The target is the UPF0235 protein CMM60_13155 from Alphaproteobacteria: MLANDAPFAAVSGGVNVRVRLTPKAARDAIGGTAKDARGITALKATVTAPPEGGKANKTLIGMLAKSWRLAKTSISVKSGLTHRQKTLLVEGDTEMLMKKLMSWMEGISG

The starting design is an 81-residue minibinder: SKEERRRLILLMMIQLVKYKLKRIKNPRLKIMAYNLYLSLKIALKDGGSEKEVRRMRKMFRRFLRMVEEEEKKEKEEEKKQ

Predicted starting complex, target first:
Amino acid sequence: MLANDAPFAAVSGGVNVRVRLTPKAARDAIGGTAKDARGITALKATVTAPPEGGKANKTLIGMLAKSWRLAKTSISVKSGLTHRQKTLLVEGDTEMLMKKLMSWMEGISG
Amino acid sequence: SKEERRRLILLMMIQLVKYKLKRIKNPRLKIMAYNLYLSLKIALKDGGSEKEVRRMRKMFRRFLRMVEEEEKKEKEEEKKQ
Repeated sequence: MLANDAPFAAVSGGVNVRVRLTPKAARDAIGGTAKDARGITALKATVTAPPEGGKANKTLIGMLAKSWRLAKTSISVKSGLTHRQKTLLVEGDTEMLMKKLMSWMEGISG
Repeated sequence: SKEERRRLILLMMIQLVKYKLKRIKNPRLKIMAYNLYLSLKIALKDGGSEKEVRRMRKMFRRFLRMVEEEEKKEKEEEKKQ
């Protein structure tokens, strides 16, 4: 698959979201986007929670669910459970989710 | 930056149009989807100016409405059978 520069990818059954998570930060926040060395874009996020016991992941999911007005149960970690770079799956109607996330992205500060 | 945000929006529209293209059965609507996909890729290559992105979003919204209407017709015909 050619590189998808957006942090959101339309897939059957929902949307994959690439995230770069920094735990033990000063505040819980979604801070725009960042590119890695290969130019692949991820959504930047910080959480105050520590990484231990999945606490940072749980806080991340809660923050995103609130921001996107989605159920927490629709968001799960698909890869990178113990890494800063993660892929999340947002389950649902792909078109509706992509439109929702596009609108949200237009409204965020970079 | 605002330019990066516009670029990301174009990429997301391309993703969704490609996703829909694989699922459209109506031949005329498939041709429209493919043409929109090409237009979006051209806009991306040309740097994604604010005017171009605004025009692409209008075309994209119109296209999605047409797909939604077609999908409703298909479901209604299935219920009659």

The site combines a target helix, where M98, M102 and M105 lie between the acidic E95 and E106, with a strand and loops near the target's N-terminus. The binder lays its first helix across this surface, with its third helix alongside. All structures and binding effects here are computed, not measured.

Each step mutates the incumbent, the best design so far. Residues belong to the binder unless marked as the target's.

On the first helix, K20 forms a salt bridge with target E95. Is K20→N likely to reinforce the interaction? No, it is predicted to undermine it. Asparagine hardly reaches the glutamate, and the lost length and positive charge probably explain the drop.

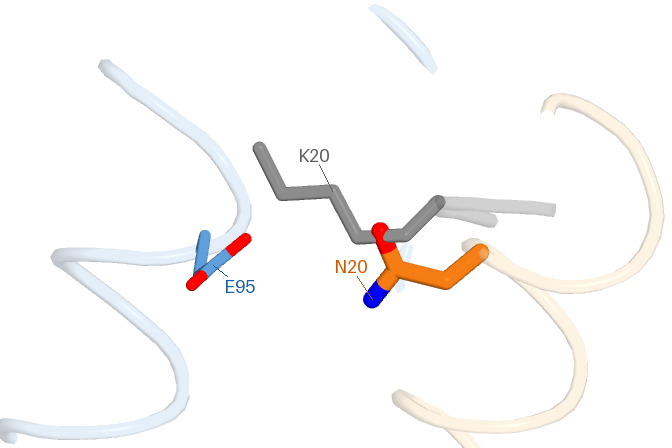
K20→N beside target E95, with the old side chain gray, the new one orange and the target's residues blue. Dashes in these pictures mark polar contacts in a single prediction; a bond that most other predictions lack is treated as absent in the text.

I9, on the first helix, rests against target M102, M105 and E106, while R57, on the third, pairs with that same glutamate. Say we introduce I9→P/R57→K: gain, loss or no real change? A large predicted loss, with no reliable bound arrangement. Proline may disrupt the helix, though this step cannot separate the mutations.

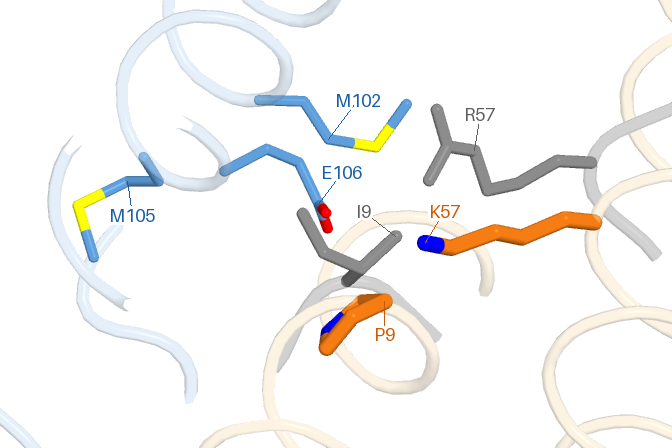
I9→P/R57→K with target M102, M105 and E106.

L16, on the first helix, touches target E95 and M98, and L64, on the third, touches target K99. In which direction does L16→W/L64→H push binding? Sharply downward, in the prediction. The binder can no longer be placed with confidence. Tryptophan's bulk, histidine's polarity or both could be responsible.

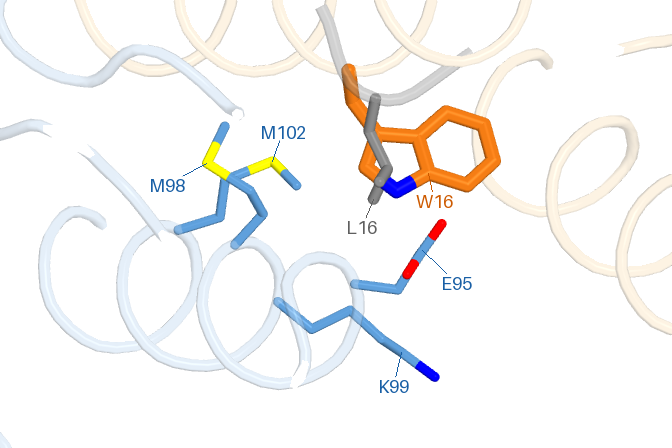
L16→W among target E95, M98, K99 and M102.

Is L64→V alone, at that contact with target K99, better, worse or the same as the incumbent? It is predicted to be worse. Valine only grazes the lysine, and I9 loses touch with target M102. Leucine's extra reach may help seat the binder.

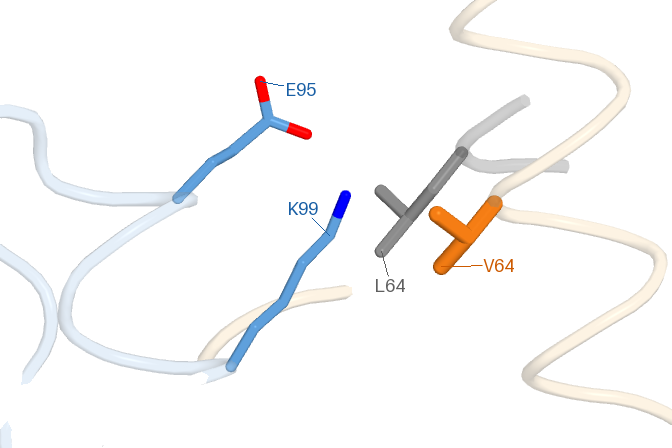
L64→V near target E95 and K99.

Midway along the first helix, Q15 lies against target A9 and hydrogen-bonds to the backbone of target A10. Does Q15→I leave the target more firmly bound? No, the modelled grip is about as firm. Isoleucine gives up the hydrogen bond but meets target A10 and M98, so new nonpolar contact may offset the loss. The incumbent stays.

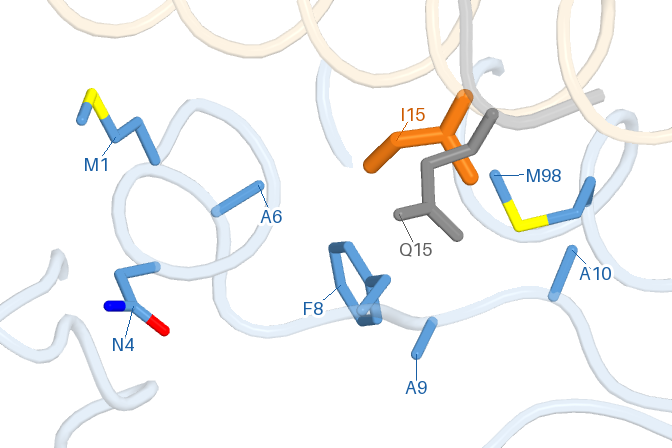
Q15→I with target residues including A9, A10 and M98.

One turn along, Y19 covers target A10, V11 and T94 and hydrogen-bonds to the threonine. Which way does binding move with Y19→Q? It is predicted to fall steeply. Glutamine merely brushes target T94, and the packing of K20 and L64 slips too. The broad ring appears to anchor this end of the interface.

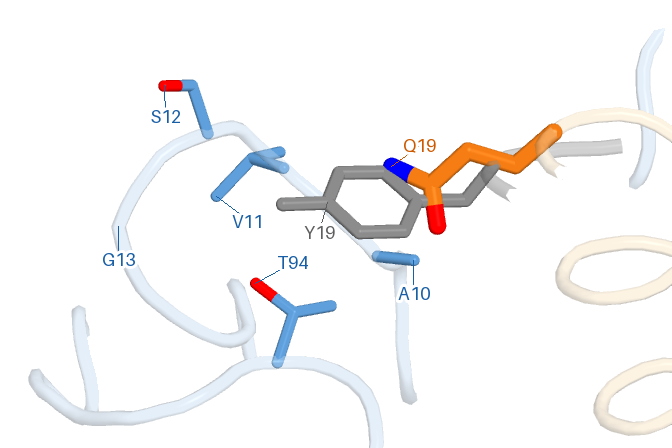
Y19→Q beside target A10, V11, S12, G13 and T94.

Is I9→L, facing target M102, M105 and E106, likely to reinforce the interaction? No, predicted binding stays about as it is, and the mutation is not kept. Leucine reaches the same residues, as seems reasonable for a hydrophobic side chain of equal size.

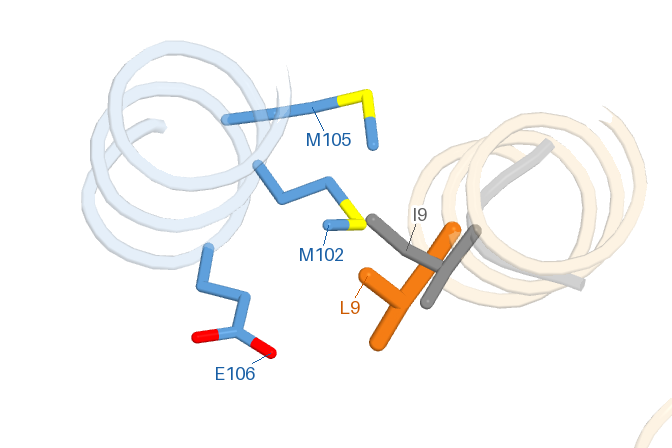
I9→L against target M102, M105 and E106.

Say we put I9→R into that same cluster: gain, loss or no real change? A large computed loss, leaving no trustworthy placement of the binder. Although target E106 offers an opposite charge, burying arginine among methionines is probably too costly.

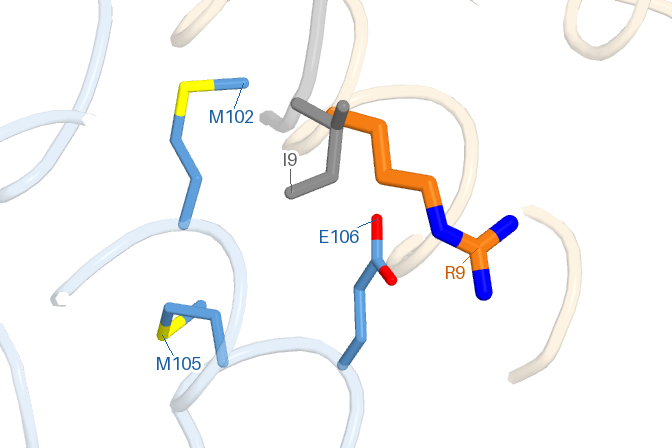
I9→R with target M102, M105 and E106.

L11, on the first helix, leans on the target loop at D5 and A6, while M32, on the second, makes no lasting target contact. Is L11→A/M32→K better, worse or the same? Better, by prediction, and both mutations enter the new incumbent.

Alanine still touches target D5. Elsewhere, R7 no longer sits near the like-charged target K35, and M12 loses contact with target M105. A smaller side chain may suit the loop, or lysine may suit an exposed position better than methionine, but neither mutation can be credited alone.

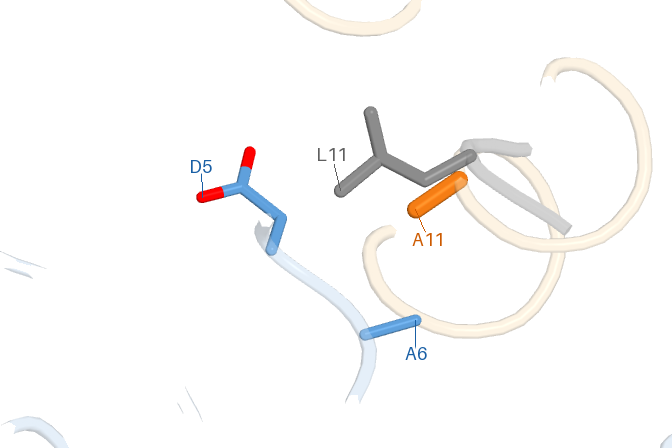
L11→A beside target D5 and A6.

L16 now rests against target E95, and L44, on the second helix, skims target L2 and D5. Does L16→H/L44→Y hold the target more firmly? No, the expected hold is far weaker. Histidine hydrogen-bonds to target E95 and touches target M98, and the new tyrosine hydrogen-bonds to target D5, while Y19 loses its bond to target T94. The added polar contacts may not repay the loss of leucine at one or both positions.

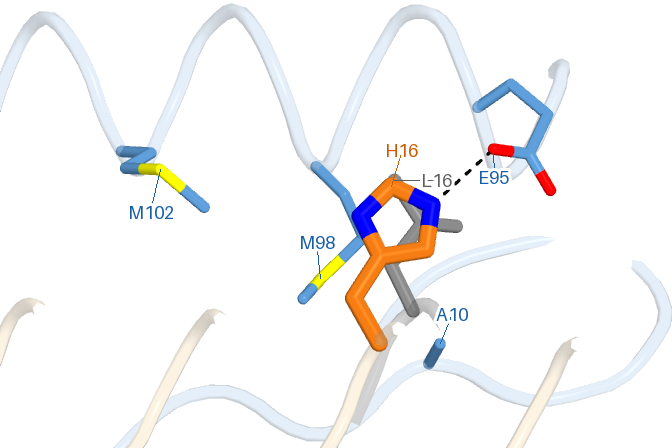
L16→H among target A10, E95, M98 and M102.

Early in the first helix, R5 lies along target M105, E106 and S109 and hydrogen-bonds to the glutamate's backbone. Q15 now contacts just target A9. Which way does R5→Y/Q15→P move binding? Far downward, in the model, and no dependable complex emerges. A mid-helix proline is the likelier culprit, although tyrosine may contribute.

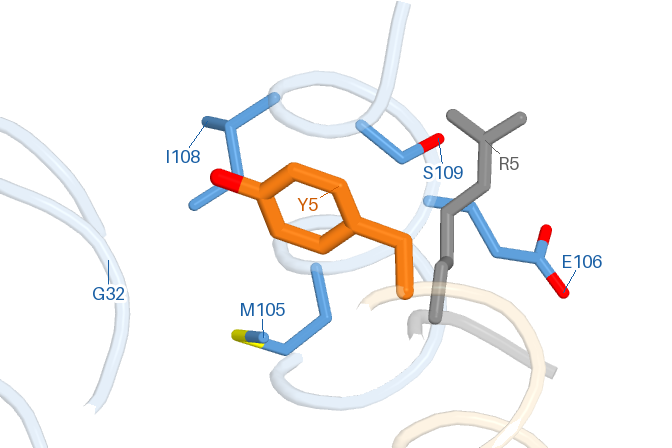
R5→Y near target G32, M105, E106, I108 and S109.

I9 still meets target M102, M105 and E106. Is I9→L likely to reinforce binding in this incumbent? No, the prediction is again about level, and isoleucine stays. Leucine keeps target M102 and E106 but lets go of target M105, suggesting some leeway in the fit.

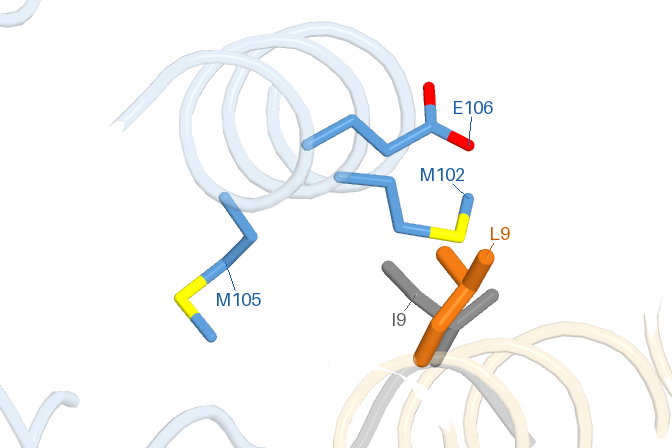
I9→L alongside target M102, M105 and E106.

Say we shorten that same isoleucine and also change K18, a first-helix residue with no stable target contact. Is I9→V/K18→H a gain, a loss or neither? No real change is predicted, so the pair is dropped. Valine retains only target E106, while histidine reaches target L2, and Q15 and Y37 hydrogen-bond to the target's N-terminal backbone. These additions may mask a cost of the smaller side chain.

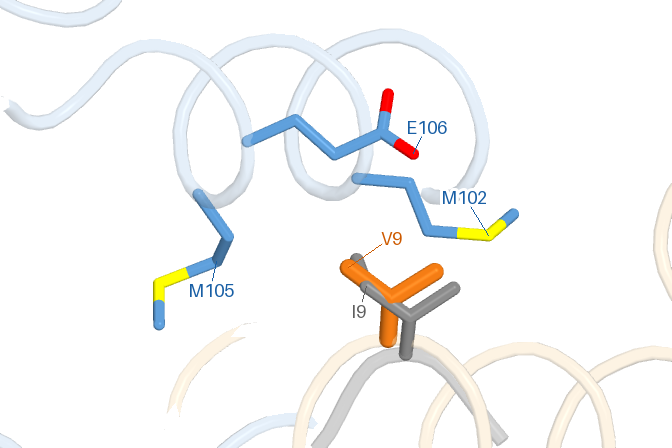
I9→V with target M102, M105 and E106.

Y19 now spans target A10, V11, S12 and T94, still hydrogen-bonding to the last. In which direction does Y19→R push binding? Strongly downward, by prediction. Arginine holds on to target T94 alone. As with glutamine, a flexible polar chain seems a poor substitute for the flat ring.

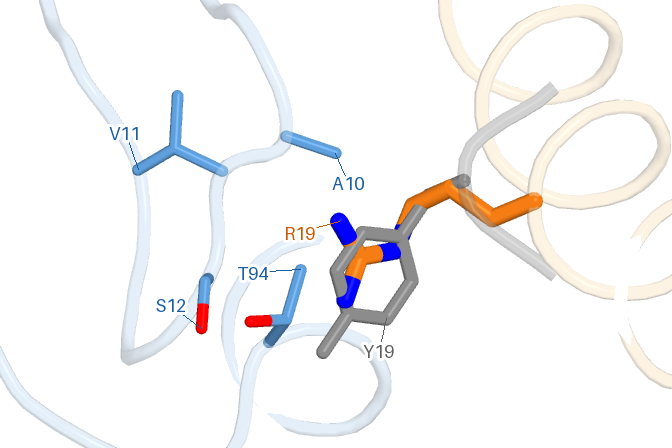
Y19→R beside target A10, V11, S12 and T94.

On the third helix, F60 presses against target M102. Is F60→Y better, worse or the same? It is computed to be far worse. Tyrosine keeps that contact, and M13 now touches the same methionine, so the contacts do not explain the result. One possibility is that the added hydroxyl is buried without a partner.

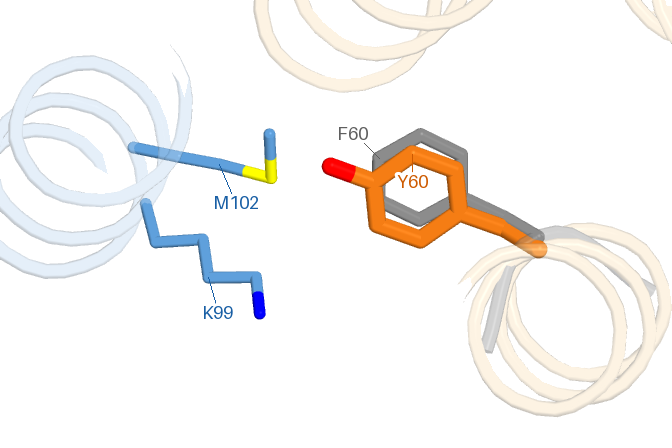
F60→Y near target K99 and M102.

From the first helix, M12 nestles among target F8, M98, L101 and M102. Does M12→N leave the target more firmly bound? No, much less firmly in the prediction, which yields no credible bound structure. Short, polar asparagine probably cannot fill this greasy pocket between the target's strand and helix.

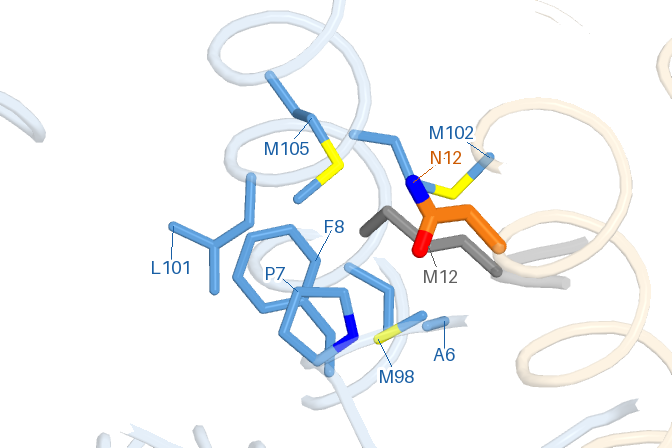
M12→N among target residues including F8, M98, L101 and M102.

With L16→A, at the leucine resting on target E95, which way does binding go? Predicted binding deteriorates greatly, and the binder's position becomes uncertain. This step isolates position 16, and suggests that a methyl group is too small to fill the space beside the target helix.

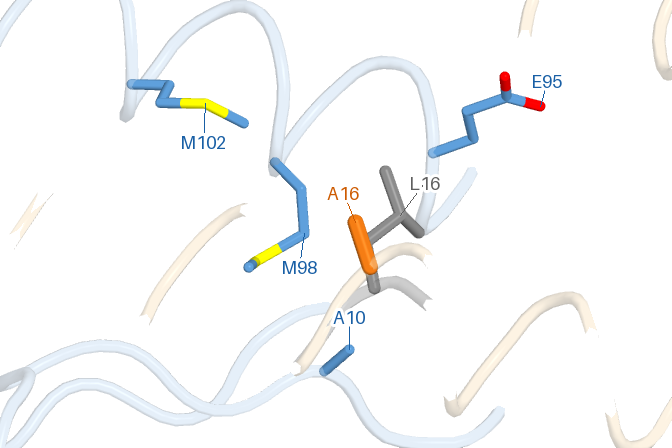
L16→A with target A10, E95, M98 and M102.

R5 runs along target M105, E106 and S109, whereas its helix neighbor R7 has no steady partner. Is R5→L/R7→N likely to reinforce the interaction? No, it is expected to stay much the same, and the incumbent stands. Leucine touches the same residues without the backbone hydrogen bond, and asparagine remains unengaged. Packing may matter more than charge at position 5.

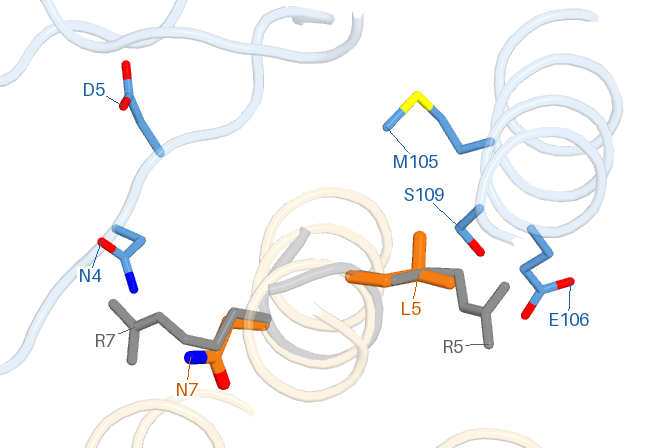
R5→L/R7→N near target N4, D5, M105, E106 and S109.

Say we introduce Q15→S where glutamine lies against target A9: gain, loss or no real change? A predicted gain, and the mutation is kept. Serine hydrogen-bonds to the backbone of target A10, and L16 regains contact with target M98. The starting glutamine makes a similar bond, which isoleucine gives up at no net cost, so the advantage may lie in forming it with a compact side chain.

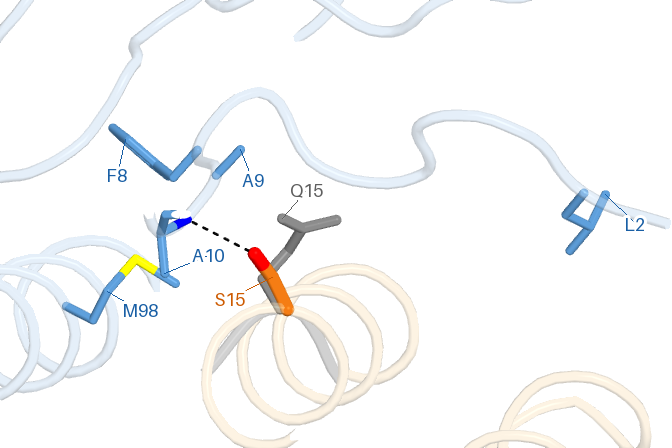
Q15→S beside target L2, F8, A9, A10 and M98.

The best design overall carries L11→A/Q15→S/M32→K. Its interface is modelled with confidence, and it is predicted to bind far better than the start: SKEERRRLILAMMISLVKYKLKRIKNPRLKIKAYNLYLSLKIALKDGGSEKEVRRMRKMFRRFLRMVEEEEKKEKEEEKKQ

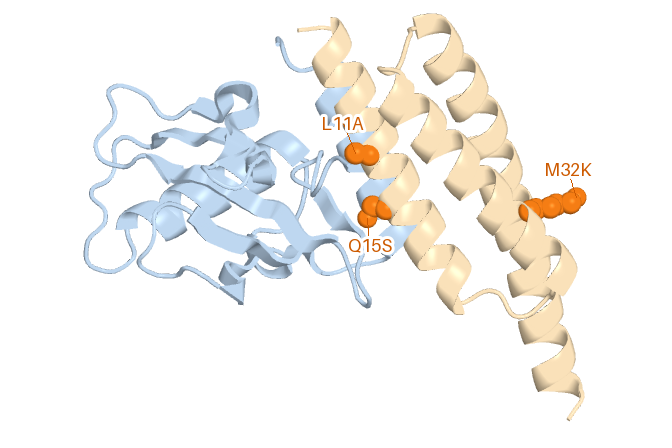
The final complex, with the target pale blue, the binder pale orange and the side chains changed by L11→A/Q15→S/M32→K as orange spheres.

For this target, the predictions favor well-fitted nonpolar side chains over its methionine-rich helix. M12 fills the pocket by target F8, leucine at 16 lies against target E95 and M98, and isoleucine or leucine at 9 covers target M102. The third helix supports them with phenylalanine at 60 and leucine at 64, while the ring of Y19 bridges target A10, V11 and T94.

Around that core, they favor a small hydrogen-bonding serine at 15, facing the target strand, and lysine at 20, opposite target E95. R57 pairs with target E106, though its contribution is never isolated. Alanine at 11 and lysine at 32 are favored as a pair, and positions 5 and 7 tolerate at least some change.

The predictions argue against polar or charged residues in the hydrophobic core, even a single added hydroxyl at 60. They also disfavor shortening the side chains at 16, 20 or 64, giving up the ring at 19 and, most likely, placing proline in the first helix.